Residue swaps in a nanobody against a monocarboxylate permease-like protein

The target is a monocarboxylate permease-like protein from Leotiomyceta, and the binder is a nanobody.

Target sequence, numbered from the first residue shown: MNSDHPDIDDTSSRLMASQTPTMDLTDHLKMVYAAYRHTSDIDAKGAFFSPSCYQICRPKPSFAAHDRETIVRYLHEYAPTNKEVASESKRKPKKSNFYTIRPLEDTEFEFGNDEQTTPAGFASAEEVKRKARAEGWVGMRVDLWDESLDDASDGKEDLLVKVQYWWRREEGIWIQIFHDIMYMGPRDGTEGINGEILV

Starting nanobody, numbered sequentially in the same way: EVQLVESGGGLVQPGGSLRLSCAASDYAFFFPRMGWYRQAPGKGREFVAAINLDGSTGYADSVKGRFTISRDNSKNTVYLQMNSLRAEDTAVYYCAAKSVLFVGSTYWGQGTQVTVSS

Computed backbone of the complex, before any changes:
């Protein structure tokens, strides 16, 4: 049975495949997030964002966006280089990275404060909340972290990021509409508690 | 493209001091975590110190009390004040940074040599 079109964009195929009607919404959003996370081509990652996708960053409010174009530009600007430091002789093993993803609890339906939301183009955090309700946004909590295999560092070099990703329906699919970067800093012992640890 | 540039290395006597600096190529970048690693001849990379966006710090036990990491919030610049230097501190020191967008990846500088000559 032939189901492949060799010239079909892999990102579009992943998004379409992740929209199966037999899966509950939580499992569906986990699958869509995984497809997004594992898409390495940055412009292809942009297909997972609504053209109107927003970003806020609570610890650094100036790292905000009010459209997909800005978020994709950030991804390009921050993209890792392929050049490693040449002196890798006797280097300890590199870090591994992980994530968890879970549905939000009722108390997590909130969008920070005005200082955090106005850089993304809203009049207030309450405006974000009203828009999220009116448009039926569904949120998932994602924790991402790396782990050093170097015991001497005792986790001091590890980074934990906590993000709430929000989706809404557009043209028959669930698409990312809002990114809420809530924490960036040391591992604090909460990583891995609330779900299956994934890569 | 992110580039990190170290400066401030050099030759110093035991007990002396040096101050290392590392600047990101564009002030518009920010990094939730910046730090320093070092590599002595014939050894692997060793964690030295890190500082988070909120100012909290971590140090390797071998440098605690002698080295101080700090950052300039507005310039994507991190500093390492190295006091009471010892021969075993001799190494190439590398600046390192992490971004929120690509967890698991580390941005490295080209390194600056520190030599403590006894």
């Amino acid at each position: 049975m032939n189901s492949d079109h060799p010239d079909i964009d892999d990102t579009s195929s992943r998004l379409m495949a992740s929209q199966t009607p037999t899966m509950d919404l939580t499992d569906h959003l986990k699958m869509v997030y995984a497809a997004y996370r594992h898409t390495s081509d940055i412009d292809a990652k942009g297909a997972f964002f609504s053209p109107s996708c927003y970003q806020i960053c609570r610890p650094k409010p100036s790292f905000a966006a009010h459209d997909r174009e800005t978020i994709v530009r950030y991804l390009h600007e921050y993209a890792p280089t392929n050049k490693e430091v040449a002196s890798e002789s006797k280097r300890k093993p590199k870090k591994s990275n992980f994530y968890t993803i879970r549905p939000l609890e009722d108390t997590e339906f909130e969008f920070g404060n005005d200082e955090q939301t106005t850089p993304a183009g809203f009049a207030s955090a309450e405006e974000v909340k009203r828009k999220a309700r009116a448009e039926g946004w569904v949120g998932m909590r994602v924790d991402l972290w790396d782990e050093s295999l170097d015991d001497a560092s005792d986790g001091k070099e590890d980074l934990l990021v906590k993000v709430q990703y929000w989706w809404r329906r557009e043209e028959g699919i669930w698409i990312q509409i809002f990114h809420d970067i809530m924490y960036m800093g040391p591992r604090d012992g909460t990583e891995g508690i609330n779900g299956e640890i994934l890569v | 493209e992110v580039q990190l540039v170290e400066s401030g290395g050099g030759l110093v006597q035991p007990g002396g001091s040096l101050r290392l600096s590392c600047a990101a190529s564009d002030y518009a970048f920010f990094f939730p975590r910046m730090g320093w690693y070092r590599q002595a001849p014939g050894k692997g990379r060793e964690f030295v110190a890190a500082i988070n966006l909120d100012g909290s710090t971590g140090y390797a036990d071998s440098v605690k009390g002698r080295f101080t990491i700090s950052r300039d919030n507005s310039k994507n610049t991190v500093y390492l004040q190295m006091n009471s230097l010892r021969a075993e501190d001799t190494a190439v020191y590398y600046c390192a940074a992490k971004s929120v967008l690509f967890v698991g990846s580390t941005y490295w500088g080209q390194g600056t040599q520190v030599t403590v000559s006894s």

The structures discussed here were computed, and every effect on binding is likewise a computed interface score rather than the result of an experiment.

The first candidate carried the swap Y107F, near the end of the binder's CDR3. It was disfavored by the calculation, so the starting design remained the running best. Tyr107 had rested against the target's Tyr78 and used its side chain to hydrogen-bond to that residue's backbone. Phe107 kept the ring contact but lost the hydrogen bond, because phenylalanine has no hydroxyl group. That loss probably explains the result, though a few neighboring contacts also shifted.

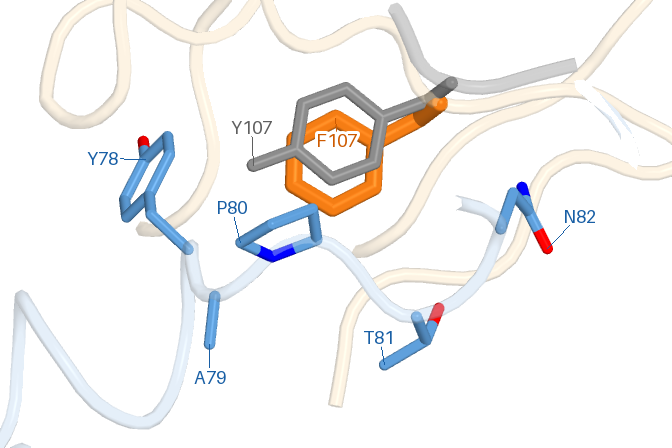
Close-up of Y107F, with the old side chain in gray, the new one in orange and target residues including Tyr78, Pro80 and Thr81 in blue. Each close-up shows one of several predicted models, with close polar atoms joined by dashes; the text counts only contacts that most of the models share.

The next candidate made the swap G58L in CDR2, at a glycine lying close to the target's Lys156. It was a poorer predicted binder, and the starting design was kept. Gly58 had made only slight contact with Lys156, while Leu58 rested squarely against it. The neighboring Tyr59, however, lost its backbone hydrogen bond to the same lysine. A plausible reading is that a greasy side chain beside a charged one offered little to make up for that lost polar contact.

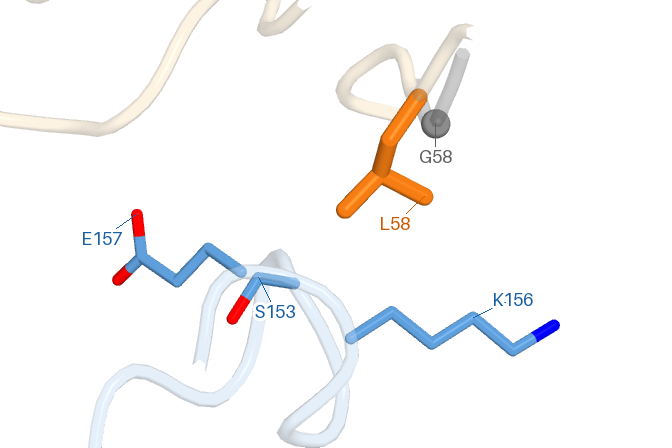
Close-up of G58L beside the target's Ser153, Lys156 and Glu157.

The swap L101W came next, in the middle of CDR3. It was strongly disfavored by the calculation, and the running best did not change. Leu101 had sat among the target's Phe63, Tyr74, Leu75 and Tyr78, a largely hydrophobic and aromatic setting. With Trp101, the model no longer placed the binder reliably, so there are no new contacts to interpret. Tryptophan is also hydrophobic, so size is the likelier problem: the space that held leucine may have been too small for it.

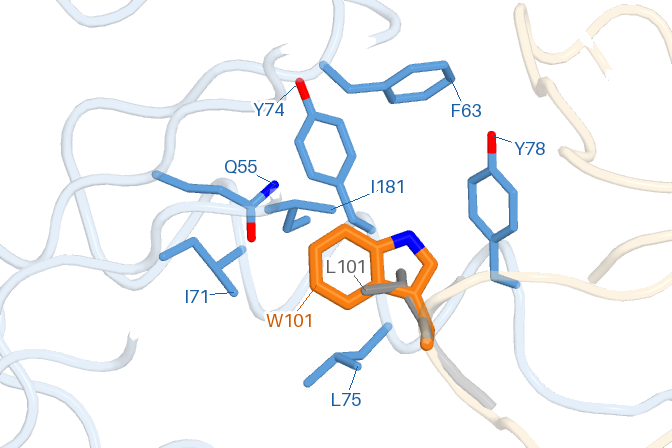
Close-up of L101W with target residues including Phe63, Tyr74, Leu75 and Tyr78.

One position earlier in CDR3, another candidate carried V100F. It was a better predicted binder than the starting design and became the running best. Val100 had touched the target's Phe63, Val161, Ile181 and Met184. Phe100 kept Phe63 and Met184, gave up Val161 and Ile181, and reached Tyr78. The list of contacts did not grow, but a larger aromatic side chain may simply have suited this hydrophobic, partly aromatic patch better than a small valine.

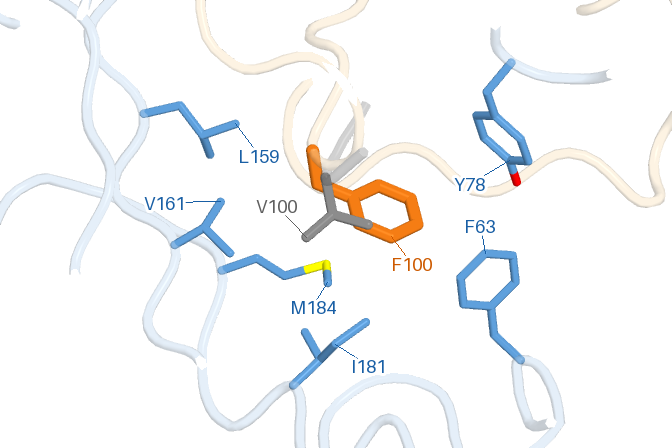
Close-up of V100F with target residues including Phe63, Tyr78, Val161, Ile181 and Met184.

Two swaps were then made together, Y59F in CDR2 and S105Y in CDR3. The pair was favored by the calculation, and both swaps were carried forward in the new running best. At position 59, the hydrogen bond to the target's Lys156 came from the binder's backbone, and it survived the change of side chain. At position 105, serine had only rested against the target's Pro80. Tyr105 kept that contact and added hydrogen bonds to Thr81, both to its backbone and to its side chain. Those new polar contacts may have helped, but neither swap was tried alone, so the gain belongs to the pair.

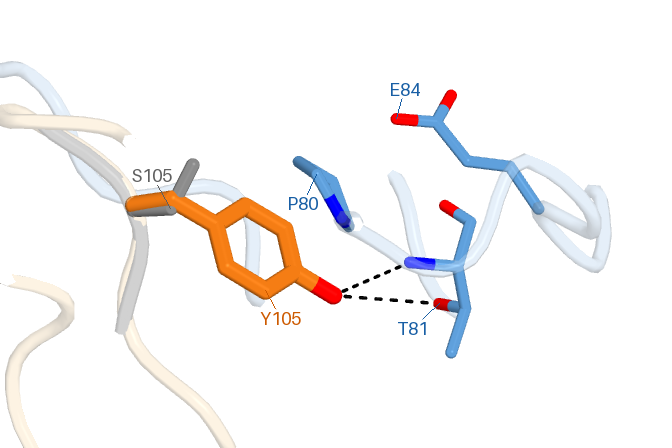
Close-up of S105Y with the target's Pro80, Thr81 and Glu84.

The swap F102W, also in CDR3, was tried on this new background. It was predicted to diminish binding, so Phe102 stayed. Phe102 had rested against the target's Leu75, Tyr78, Ala79 and Pro80. Trp102 kept all four, added Ile42 and Lys45, and formed hydrogen bonds to the backbone of Leu75 and Tyr78. Meanwhile, the neighboring Leu101 lost its contact with Leu75. On a simple count the tryptophan looked richer, so the contacts do not really explain the poorer result. It is a useful warning that more contacts need not mean a better prediction.

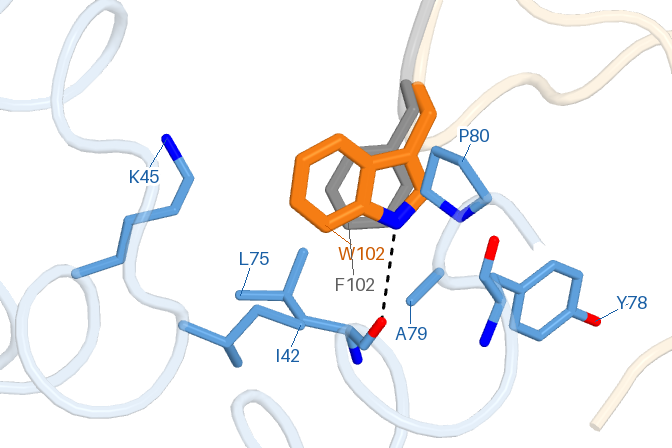
Close-up of F102W with the target's Ile42, Lys45, Leu75, Tyr78, Ala79 and Pro80.

Further along the same loop, a candidate carried G104S. It was a poorer predicted binder, and the running best stood. Gly104 had only brushed the target's Asn97 and Asp146. Ser104 did much the same, with a slight touch on Lys94 as well, and formed no hydrogen bond despite its polar side chain. The contacts say little about why the score fell. Perhaps even a small side chain was unwelcome where glycine has none.

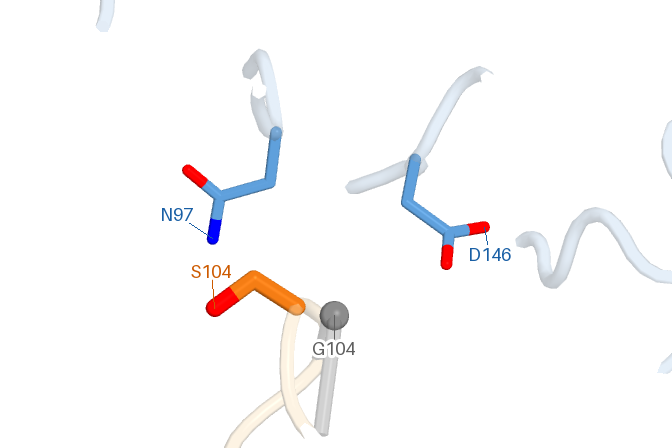
Close-up of G104S with the target's Asn97 and Asp146.

In CDR1, the swap R33K exchanged one positively charged residue for another. It was predicted to boost binding and was carried forward, joining V100F, Y59F and S105Y in the running best. In the previous best, Arg33 had hydrogen-bonded to the backbone of the target's Lys156 and rested against Glu157. Lys33 kept both contacts and added Asp158, through a hydrogen bond to its backbone and through side-chain contact. A positive charge suits this acidic pair, and the added contact with Asp158 may account for the gain over arginine.

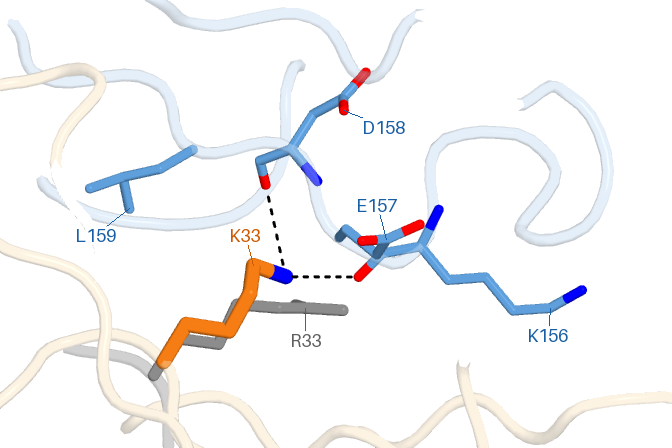
Close-up of R33K with the target's Lys156, Glu157, Asp158 and Leu159.

Position 104 was then revisited with a much larger side chain, in the swap G104Y. The candidate was disfavored by the calculation, and glycine was retained. Tyr104 made many contacts that glycine could not: it rested against the target's Arg37, Asn97 and Trp145, and hydrogen-bonded to Arg37 and to the backbone of Phe98. Elsewhere, the binder's Arg45 lost a salt bridge to the target's Glu88, and Phe100 let go of Tyr78 while touching Ile181. The bulk at position 104 may have disturbed its surroundings enough to cancel its own contacts.

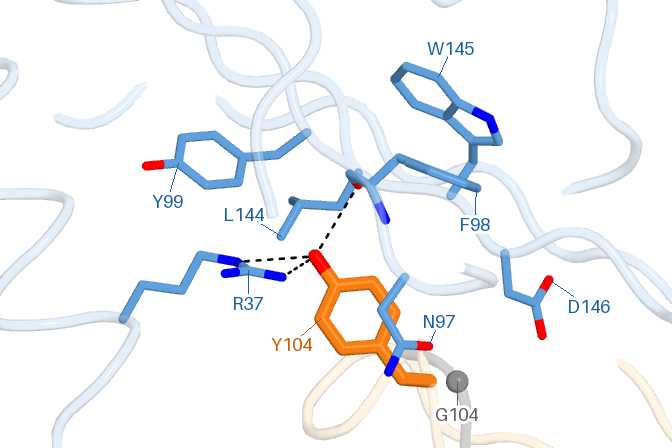
Close-up of G104Y with target residues including Arg37, Asn97, Phe98, Trp145 and Asp146.

Another candidate combined F30I in CDR1 with Y105L in CDR3. The calculation neither favored nor disfavored the pair to any real degree, and the running best was kept. Ile30 still touched the target's Lys60 and Phe63 and kept its backbone hydrogen bond to Tyr78, but lost Met184. Leu105 stayed against Pro80 and lost both hydrogen bonds to Thr81. As hydrophobic residues, isoleucine and leucine could plausibly preserve the nonpolar part of each contact. Since the swaps came together, their separate effects remain unknown.

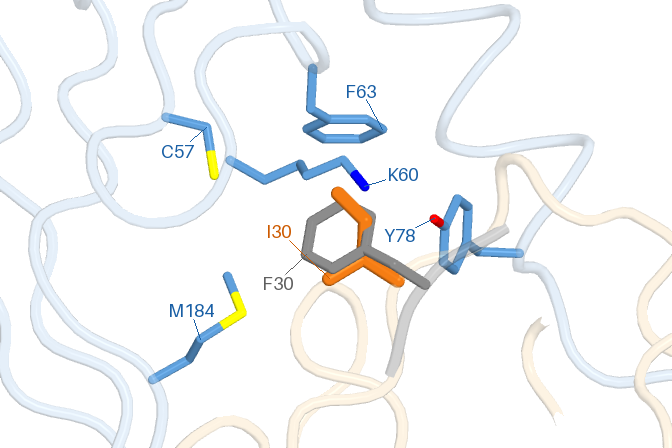
Close-up of F30I with target residues including Lys60, Phe63, Tyr78 and Met184.

Attention returned to position 100 with F100W. This candidate was predicted to bind about as well as the running best, so phenylalanine stayed. Trp100 held on to the target's Phe63, Tyr78 and Met184 and also reached Val161 and Ile181, the two residues that phenylalanine had given up. The extra reach brought no clear predicted gain. One large aromatic ring seems to have served this hydrophobic patch about as well as the other.

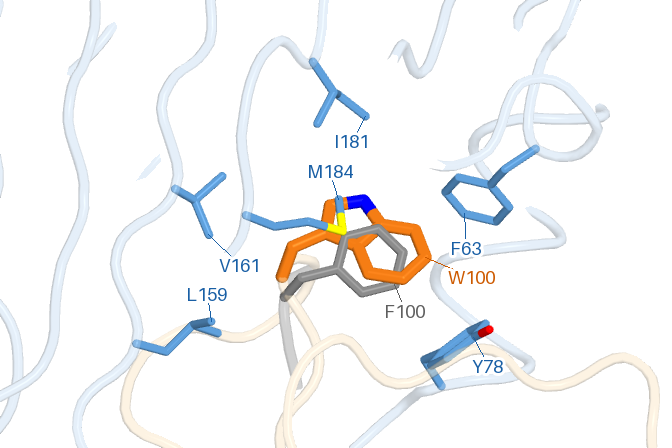
Close-up of F100W with target residues including Phe63, Tyr78, Val161, Ile181 and Met184.

Next came G104D, which put a negative charge at position 104. It was a far poorer predicted binder, and glycine stayed in place. Asp104 rested against the target's Asn97. Several contacts changed elsewhere, including the loss of the salt bridge between the binder's Arg45 and the target's Glu88. The likeliest local reason is charge: the glycine had sat near the target's Asp146, and a second acidic side chain in that neighborhood would be expected to repel it.

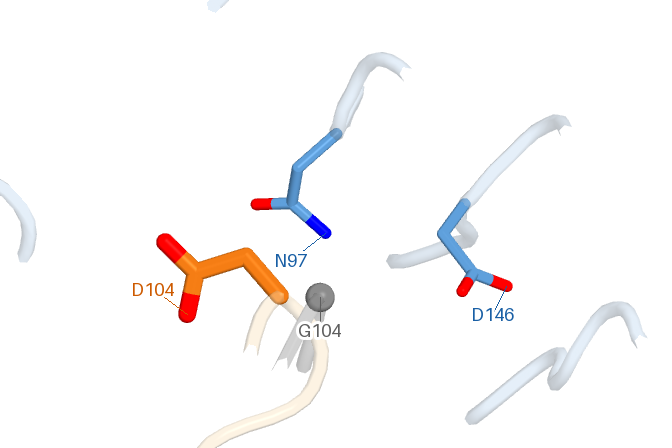
Close-up of G104D with the target's Asn97 and Asp146.

The neighboring CDR3 position was changed in V103I. The calculation rated this candidate about level with the running best, which was kept. Ile103 rested against the same target residues as Val103 had: Leu144, Trp145 and Val161. The two side chains are both hydrophobic and differ little in size, which fits the flat result. The salt bridge between the binder's Arg45 and the target's Glu88 disappeared here too, without a clear predicted penalty.

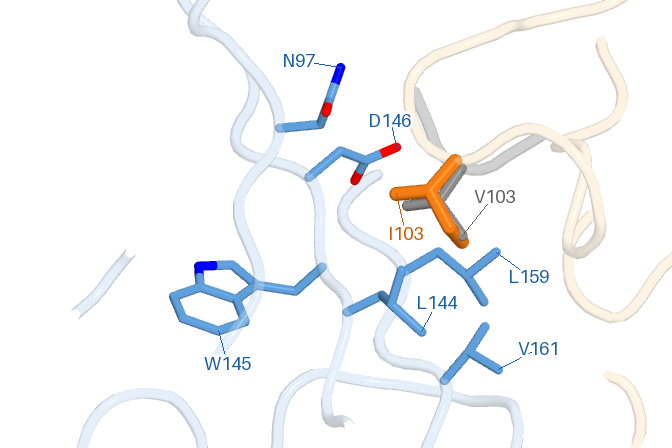
Close-up of V103I with target residues including Leu144, Trp145, Asp146 and Val161.

A paired change followed, K98H with F100L, both in CDR3. The pair was predicted to diminish binding greatly, and neither swap was kept. Lys98 had formed a salt bridge with the target's Asp146 and a hydrogen bond to the backbone of Glu157, while Phe100 had rested against Phe63, Tyr78 and Met184. After the swaps, the model had no dependable placement for the binder, leaving no contacts to compare. Histidine carries a positive charge less reliably than lysine, and leucine lacks an aromatic ring, so either change could have contributed. The pair cannot show which mattered more.

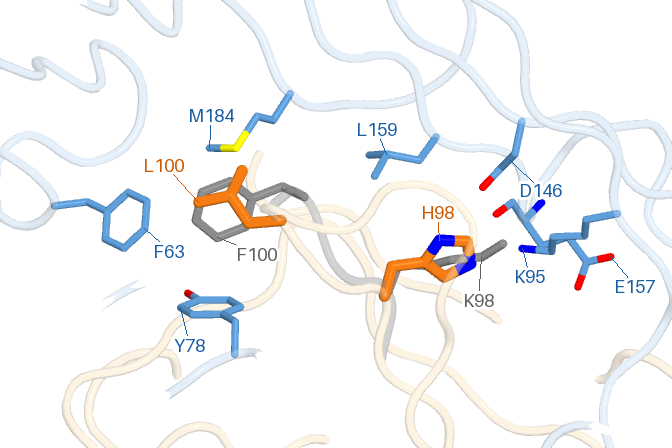
Close-up of K98H and F100L with target residues including Phe63, Tyr78, Asp146, Glu157 and Met184.

In CDR1, the swap A28I enlarged a small side chain at the edge of the interface. It was predicted to leave binding about the same, and the running best did not change. Ala28 had made slight contact with the target's Tyr78, and Ile28 added only a similar touch on Glu77. With so little contact before or after, a small effect is unsurprising.

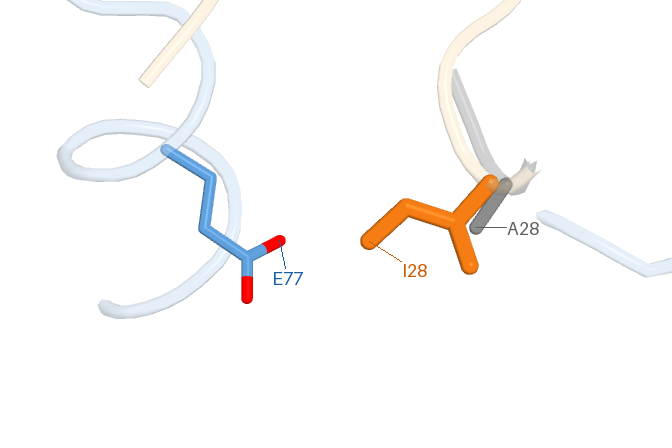
Close-up of A28I with the target's Glu77.

Another pair joined F29I in CDR1 to Y105L in CDR3. It came out as neither a better nor a poorer predicted binder, and the running best was retained. Ile29 touched the target's Glu77 and Tyr78, just as Phe29 had. Leu105 again kept Pro80 but lost the hydrogen bonds to Thr81. Preserved hydrophobic contact may have been enough at both positions, although the pairing could hide small opposing effects.

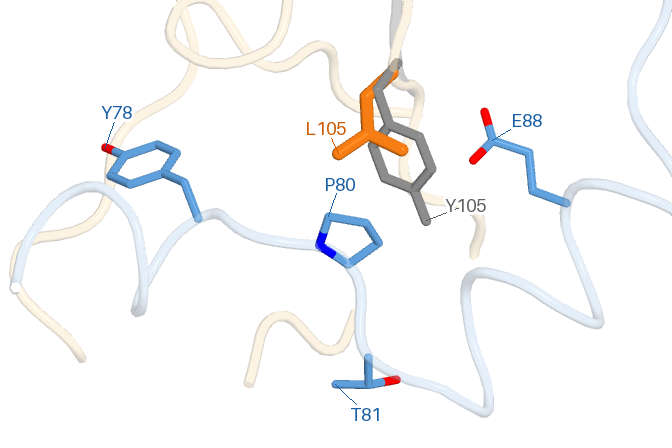
Close-up of Y105L with the target's Tyr78, Pro80, Thr81 and Glu88.

The swap Y105H then tested position 105 alone. It was about as good a predicted binder as the running best, and Tyr105 was kept. His105 still rested against the target's Pro80 but made neither of tyrosine's hydrogen bonds to Thr81. Contact with Pro80 may therefore matter more to the prediction than those hydrogen bonds do.

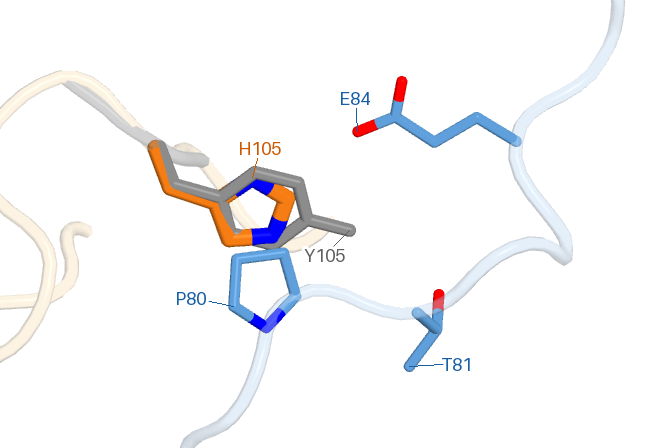
Close-up of Y105H with the target's Pro80, Thr81 and Glu84.

The overall best was the candidate carrying V100F, Y59F, S105Y and R33K, a far better predicted binder than the starting design.

Best design: EVQLVESGGGLVQPGGSLRLSCAASDYAFFFPKMGWYRQAPGKGREFVAAINLDGSTGFADSVKGRFTISRDNSKNTVYLQMNSLRAEDTAVYYCAAKSFLFVGYTYWGQGTQVTVSS

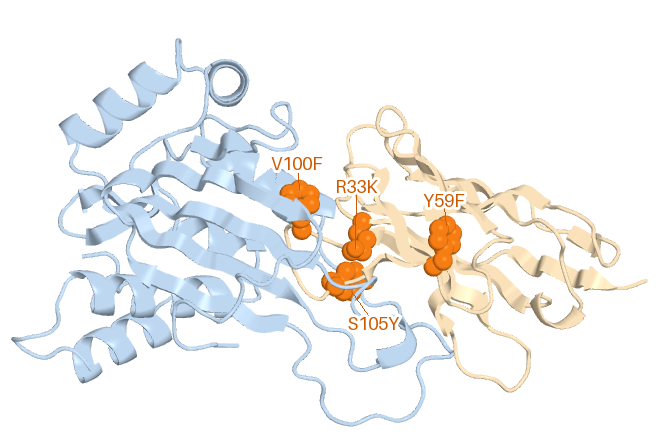
The whole complex, with the target in pale blue, the binder in pale orange and the side chains that differ from the starting design as orange spheres.

Taken together, the predictions favor a binder that places a hydrophobic CDR3 against this target and surrounds it with a few well-chosen polar contacts. At position 100, facing Phe63, Tyr78 and Met184, they favor a large aromatic side chain: phenylalanine beat valine, and tryptophan matched it. Leucine fared badly there, but only alongside K98H. At 101, leucine is favored and tryptophan strongly disfavored. At 102, phenylalanine is preferred to tryptophan, despite the latter's extra contacts. At 103, valine and isoleucine serve about equally well against Leu144, Trp145 and Val161.

Among the polar positions, 107 favors tyrosine, whose side chain can hydrogen-bond to the backbone of Tyr78. Position 33 favors a positive charge near Glu157 and Asp158, with lysine ahead of arginine. Lysine at 98 pairs sensibly with Asp146, but its importance was never tested separately from position 100. Position 105 is tolerant: tyrosine and histidine scored about the same, as did leucine in two paired candidates, and all three touched Pro80. The benefit of introducing Tyr105 remains tied to Y59F.

The clearest thing to avoid is a side chain at position 104, near Asn97 and Asp146. Serine, tyrosine and aspartate were all disfavored there, the acidic one most strongly. Glycine is also preferred to leucine at 58, near Lys156. The edge of CDR1 is more forgiving: isoleucine was tolerated at 28, and at 29 and 30 as well, though those last two were tried only together with Y105L. The broader lesson is to match size and charge to each site, because adding contacts alone did not reliably improve the prediction.